Client: What surface of the target does the binder cover?

Consultant: A patch of helices and loops on a colicin/pyocin immunity protein from Gammaproteobacteria, where hydrophobic side chains lie among acidic ones. The structures we discuss, and every gain, loss or tie, are computed rather than measured.

Client: The target sequence is: MNIQDEFKFLVSELLAVPDEVRETEILERLDYLSPDPEYTDYIYHSDEFVNEDGNFDLERYTIKVFSYKPTEFGGR

The starting nanobody is: QVQLVESGGALVQPGGSLRLSCAASGFTVSDYPMRWYRQAPGKEREWVAGMNRFPGLTSYEDSVKGRFTISRDDARNTVYLQMNSLKPEDTAVYYCNVKLSGDYWGQGTQVTVSS

This is the structural model for those sequences.
Amino acid sequence: MNIQDEFKFLVSELLAVPDEVRETEILERLDYLSPDPEYTDYIYHSDEFVNEDGNFDLERYTIKVFSYKPTEFGGR
Amino acid sequence: QVQLVESGGALVQPGGSLRLSCAASGFTVSDYPMRWYRQAPGKEREWVAGMNRFPGLTSYEDSVKGRFTISRDDARNTVYLQMNSLKPEDTAVYYCNVKLSGDYWGQGTQVTVSS
Repeated sequence: MNIQDEFKFLVSELLAVPDEVRETEILERLDYLSPDPEYTDYIYHSDEFVNEDGNFDLERYTIKVFSYKPTEFGGR
Repeated sequence: QVQLVESGGALVQPGGSLRLSCAASGFTVSDYPMRWYRQAPGKEREWVAGMNRFPGLTSYEDSVKGRFTISRDDARNTVYLQMNSLKPEDTAVYYCNVKLSGDYWGQGTQVTVSS
């Protein structure tokens, strides 16, 4: 399983509201995998990835997170 | 002030059904993850089900999958637990839970499954 697939799988599980112990484990792993330090804001504090039917657009969200370019600030 | 009030617990026969309610005040249930827990006599409280603000995303403890369904009614600010095919091992006090600035619990509602 590549990084993006693992990230997407774990976010899918997180969004289904598992027990609190599992939720903590998932968030710790996602912090490691995510290139975008604000990845949780899109879930908890934004409707940017919420479809018209009220569901979360996991595919578009994952693309957004993995398009993040942290090195533009420092190297370009 | 945040309050959670569970209701709907009853004595039922094995194979029966119940719907528990968790009426919330002081916050909007559709904005936060909501969870159901249960505690049988002499046991630790255990997680049963969880629901996100996104309507199709729910999780269940393995022993209740396919039998229990968490849902909500946003107009009533209430979360539900539909419990079907009840078994004696489902006997417990059921609590709903939300995490805001702190952990909030209701008083619980007793479910007893006995022939």

Numbering runs sequentially along each chain, and all replacements are in the binder. Do F54Y and S59F strengthen binding?

Consultant: No, predicted binding is much weaker, with no reliable pose. In CDR2, F54 rests against target L15, V50 and F56, while S59 hydrogen-bonds to the backbone of target A16. An added hydroxyl at 54 or a bulky ring at 59 could be responsible.

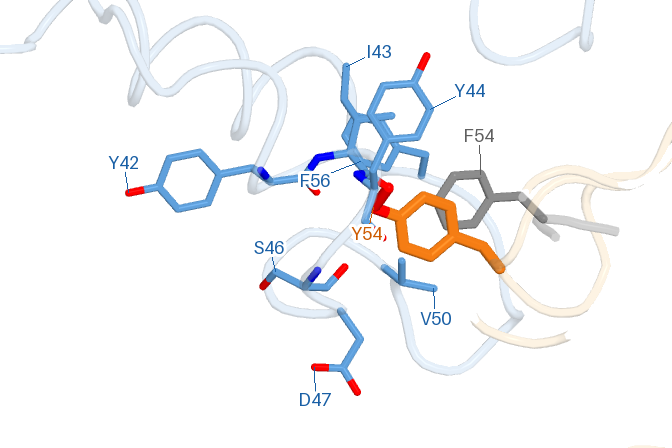
F54Y near target I43, V50 and F56, with the old side chain gray, the new one orange and target residues blue. These views use one predicted model apiece and draw its polar contacts as dashes; a bond that most other predictions lack is treated as absent in the text.

Client: How does R35I with S59W compare with the incumbent, our best design so far?

Consultant: It falls far short in the predictions and finds no convincing placement. R35 in CDR1 touches target V17, hydrogen-bonds to the P18 backbone and forms a salt bridge with E23. Isoleucine cannot make those polar bonds, though tryptophan might also crowd position 59.

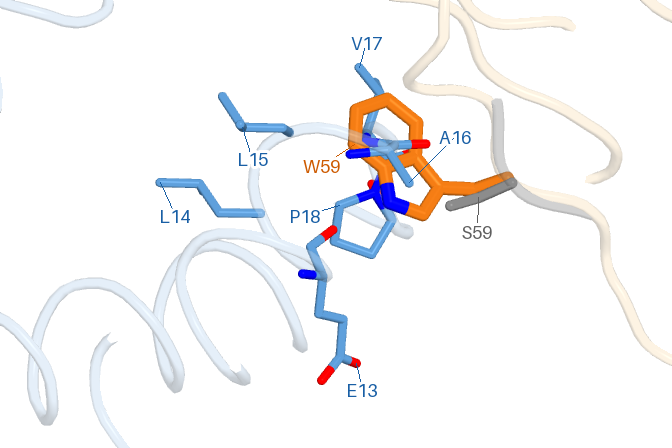
S59W overlaid on the earlier pose, near target A16, V17 and P18.

Client: True or false: Y32H, T58I and N97S make a weaker binder.

Consultant: False, predicted binding is stronger, and this becomes the incumbent. Position 32 has no steady contact either way, 58 still grazes target A16, and 97 loses a faint touch on target E20. These contacts don't explain the gain.

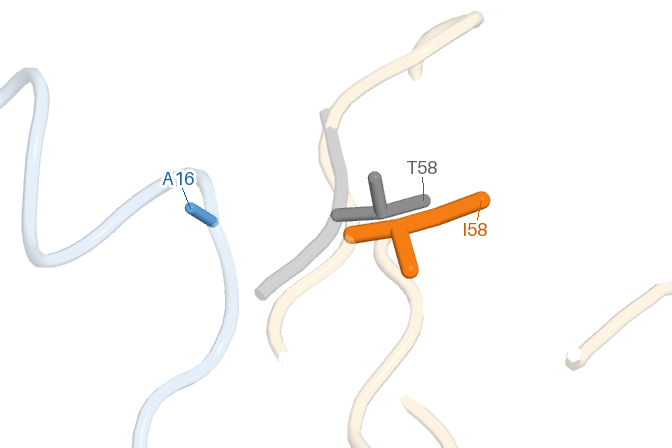
T58I beside target A16.

Client: Are I58P and S59N neutral together?

Consultant: No, they are predicted to be very detrimental, leaving the pose uncertain. Proline could distort the strand just where S59 pairs with target A16, or asparagine could fit that spot poorly.

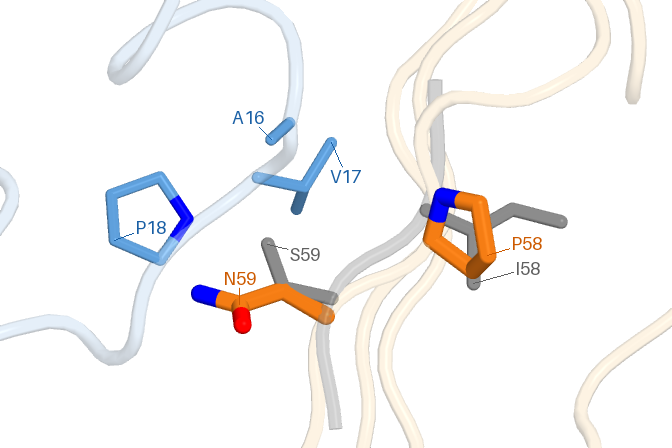
S59N and I58P near target A16, V17 and P18.

Client: Do T28L and D31S strengthen binding?

Consultant: Yes, in the predictions, and both are carried forward. Neither CDR1 position steadily touches the target before or after. Removing a negative charge may suit this acidic partner, but that is an inference.

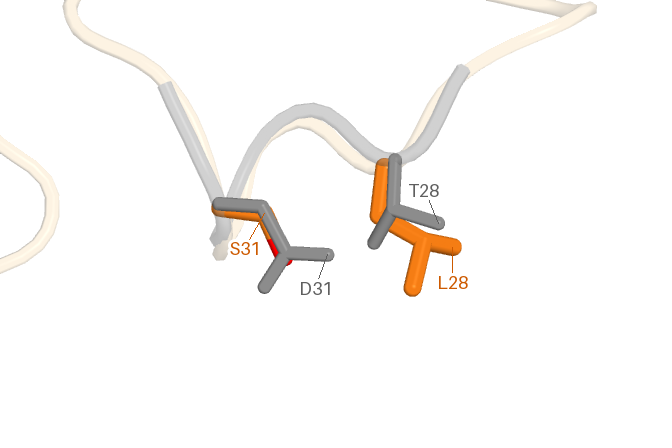
T28L and D31S, with no target residue close enough to draw.

Client: How does N52W compare with the incumbent?

Consultant: It is predicted to outperform it, and takes its place. N52 in CDR2 touches target L15 and V17 and hydrogen-bonds to the L15 backbone. Tryptophan instead reaches target I43 and Y44. Binder R53 gives up a bond to the target's S46 backbone but gains contact with its V50, and binder L57 picks up target A16. The added hydrophobic packing seems to outweigh the lost hydrogen bonds.

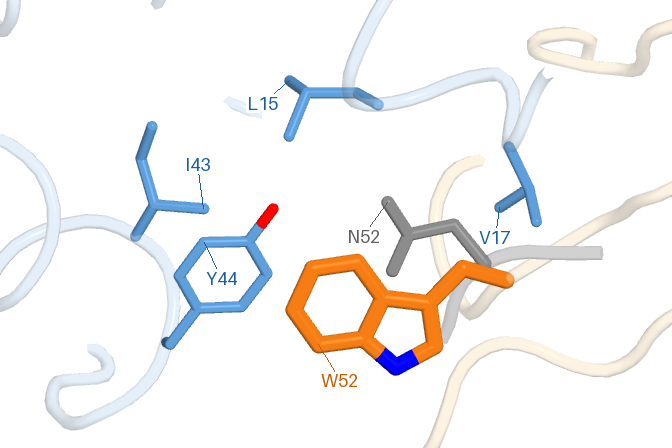
N52W among target L15, V17, I43 and Y44.

Client: True or false: R53K, P55Y and S59Y weaken binding.

Consultant: True, predicted binding drops sharply, with no dependable pose. R53 forms a salt bridge with target D47, P55 leans on target N55, and S59 holds the target's backbone. Lysine keeps the charge but changes its geometry, and the tyrosines add bulk; their effects can't be separated.

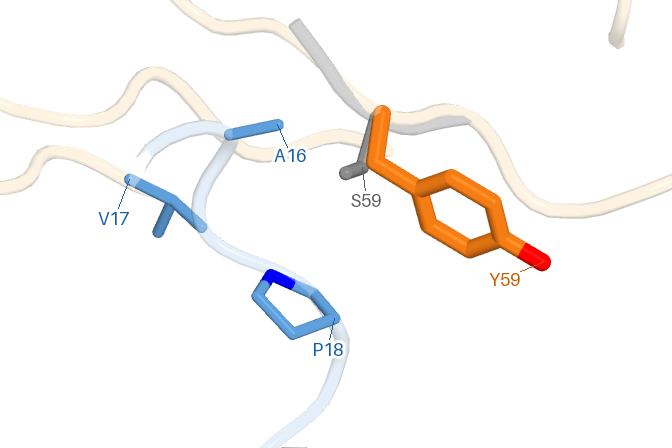
S59Y overlaid on the earlier pose, near target A16, V17 and P18.

Client: Are P33S, R35T and D103A neutral?

Consultant: No, they are computed to be highly detrimental, and the binder has no clear placement. D103A removes a CDR3 charge close to target E20, which should ease repulsion. However, P33 and R35 both cover target V17, and threonine cannot replace the salt bridge to E23.

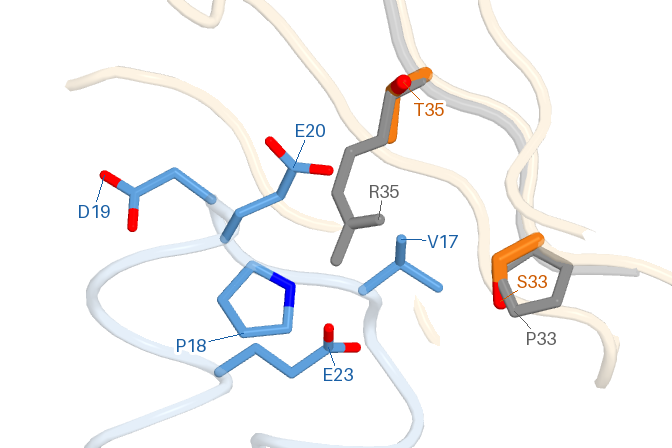
R35T and P33S overlaid on the earlier pose, near target V17, P18, E20 and E23.

Client: Do S59Q and D103A strengthen binding?

Consultant: No, it is predicted to get much weaker. Q59 touches target A16 and P18 but loses both hydrogen bonds to A16, and binder R53 slips off target V50. A103 makes no steady contact. The lost bonds look the likelier cause, although neither replacement is isolated.

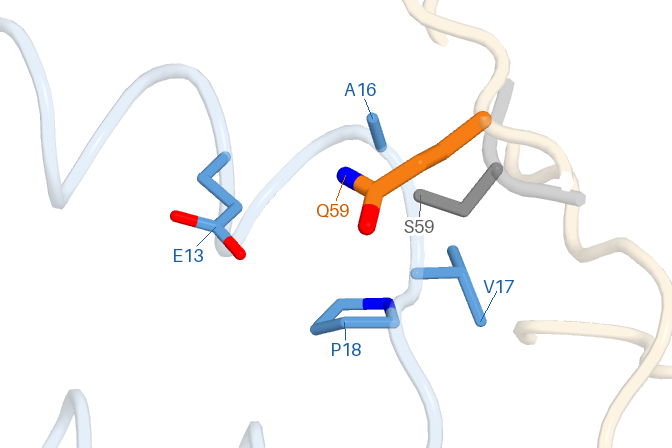
S59Q near target A16, V17 and P18.

Client: Where does W52Q with I58V stand against the incumbent?

Consultant: Far below it in predicted affinity. Glutamine abandons target I43 and Y44 for the contacts asparagine makes, while V58 still skims target A16. Binder R53 gains hydrogen bonds to the target's backbone, but R53, P55 and L57 each lose a packing contact. Again, polar bonds seem a poor substitute for the ring.

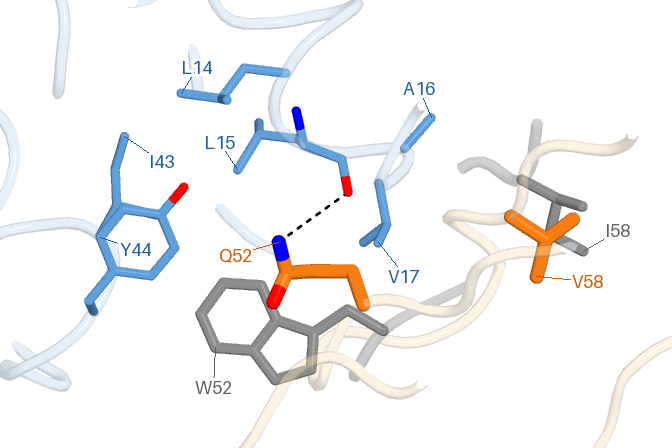
W52Q and I58V near target L15, A16, I43 and Y44.

Client: True or false: S31D, I58T and K99R weaken binding.

Consultant: True, the predicted loss is large, and no trustworthy pose emerges. The first two restore starting residues with little or no target contact. K99 in CDR3 forms a salt bridge with target E20, which bulkier arginine may fit poorly despite its matching charge.

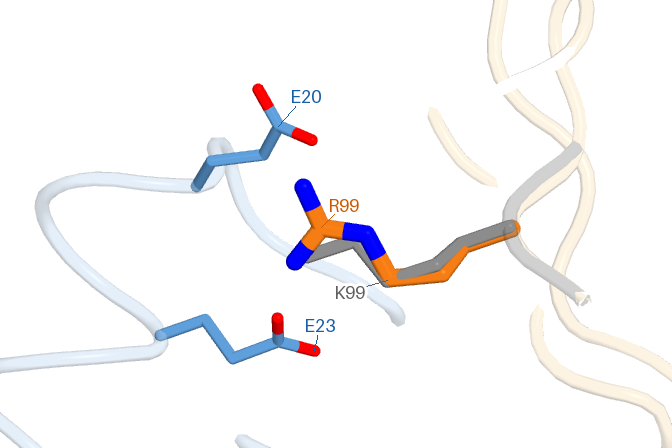
K99R overlaid on the earlier pose, near target E20 and E23.

Client: Is R53G neutral?

Consultant: No, it is predicted to be severely detrimental by itself, with the pose unresolved. Glycine removes the salt bridge to target D47 and the contact with target V50, and may loosen the loop too.

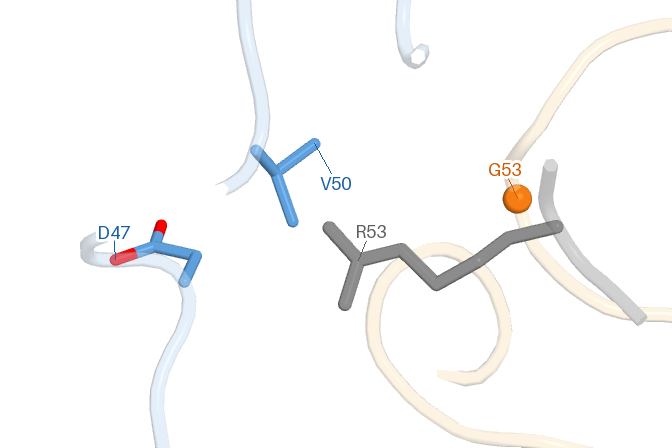
R53G near target D47 and V50.

Client: Do L57S and I58P strengthen binding?

Consultant: No, modelled binding is far weaker. S57 keeps target A16 but loses L15, and P58 makes no steady contact. Binder W52 gains target V17, yet S59 loses its backbone pairing with A16, suggesting a disturbed strand.

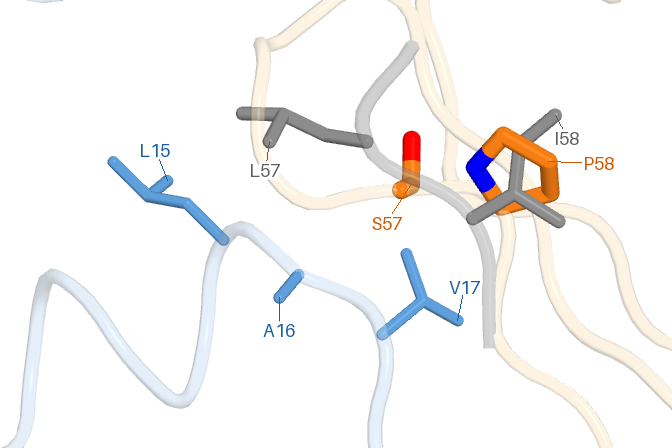
L57S and I58P near target L15, A16 and V17, with the old binder overlaid on the new pose.

Client: How does M51D fare against the incumbent?

Consultant: It falls well short in the predictions, without a credible pose. M51 only brushes target A16 and V17, so lost contacts explain little. This position usually faces the nanobody's core, where a charge could unsettle CDR2.

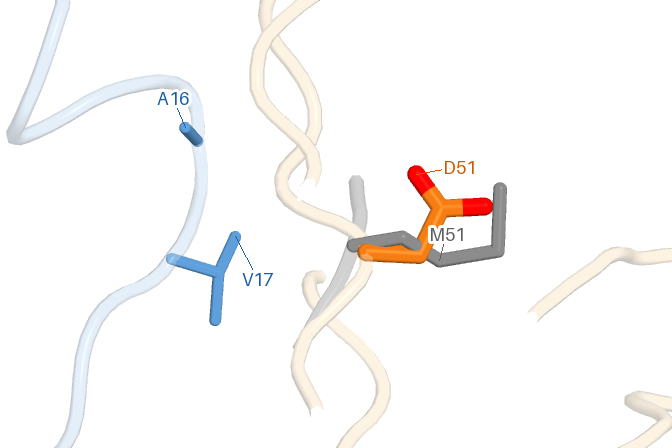
M51D overlaid on the earlier pose, near target A16 and V17.

Client: True or false: G50N, M51V and R53T weaken binding.

Consultant: True, predicted binding is much poorer and the placement uncertain. Binder G50 and M51 make only glancing contact with target A16 and V17. Threonine cannot form the salt bridge to target D47, a plausible cause given R53G.

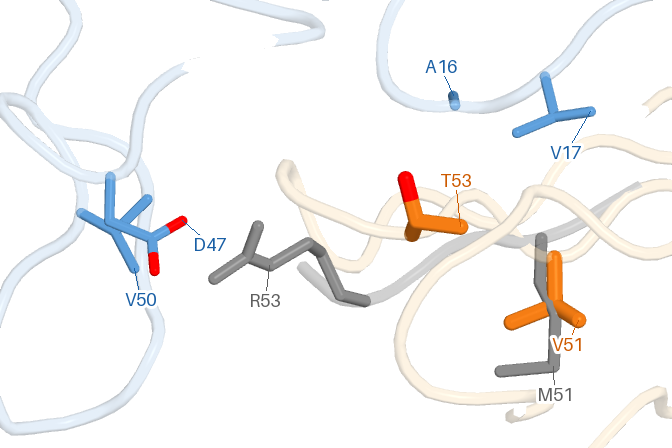
R53T and M51V overlaid on the earlier pose, near target A16, V17, D47 and V50.

Client: Are F54W and K99R neutral?

Consultant: No, the computed effect is strongly detrimental, with no reliable arrangement. Tryptophan may be too large for the site formed by target L15, V50 and F56, but K99R, opposite target E20, is also a suspect.

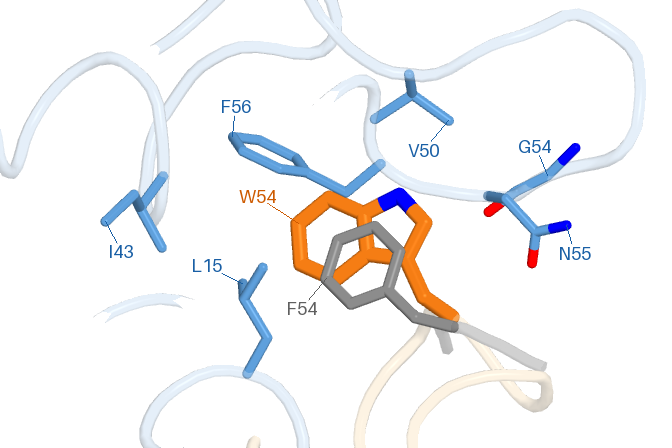
F54W near target L15, V50 and F56.

Client: Do F54V, P55S and K99N strengthen binding?

Consultant: No, it is expected to weaken greatly, and the pose is unclear. Valine probably underfills the phenylalanine's site, serine relaxes the turn beside target N55, and asparagine has no charge for target E20. Any could contribute.

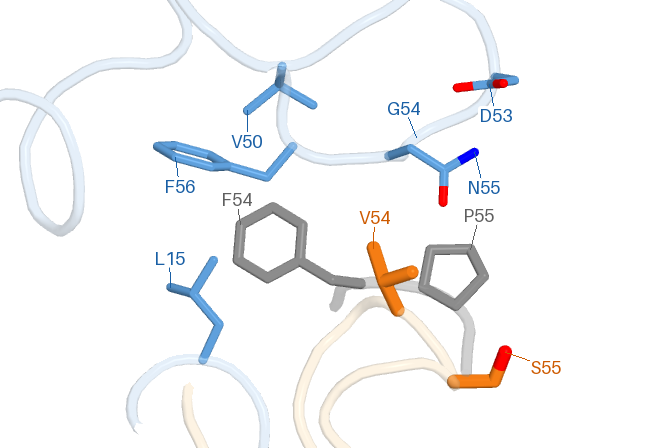
F54V and P55S overlaid on the earlier pose, near target L15, V50, N55 and F56.

Client: How does the variant with H32Y, W52N and I58S compare?

Consultant: It trails the incumbent by a wide predicted margin. Y32 has no steady contact, and S58 just grazes target A16. N52 returns from target I43 and Y44 to L15 and V17, with the same neighboring packing losses as Q52. That fits a preference for tryptophan, though the other replacements may matter.

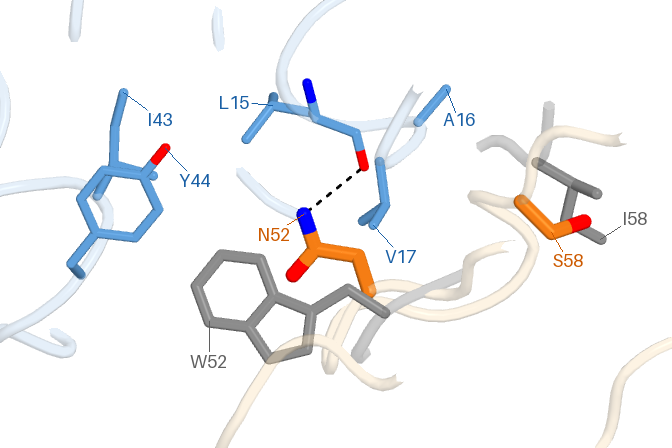
W52N and I58S near target L15, A16, I43 and Y44.

Client: Which design is best overall?

Consultant: The one carrying T28L, D31S, Y32H, N52W, T58I and N97S. It is predicted to bind far better than the start, with moderate confidence in its interface.

Its sequence is: QVQLVESGGALVQPGGSLRLSCAASGFLVSSHPMRWYRQAPGKEREWVAGMWRFPGLISYEDSVKGRFTISRDDARNTVYLQMNSLKPEDTAVYYCSVKLSGDYWGQGTQVTVSS

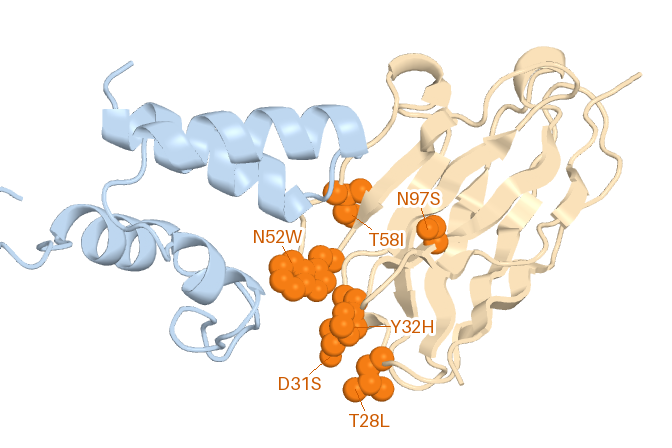
The final complex, with the target pale blue, the binder pale orange and side chains that differ from the start as orange spheres.

Client: What does this target want from a binder?

Consultant: The predictions favor hydrophobic packing flanked by positive charges. Single replacements give the clearest evidence: tryptophan at binder 52 for target I43 and Y44, arginine at 53 for target D47 and V50, and methionine over aspartate at 51.

Combined replacements more tentatively support keeping binder F54 and L57 around target L15, P33 on target V17, R35 opposite target E23, and K99 opposite target E20. Position 59 seems to need a small hydrogen-bonding residue against target A16: every variant with something larger than serine fares much worse, though none changes it alone. The modelled framework also contributes, with binder W47 on target P18 and D19, and Y37 hydrogen-bonded to target E20.

The predictions argue against small or polar substitutes for the hydrophobic contacts, proline at 58, removing the salt bridges, and assuming that lysine and arginine are interchangeable.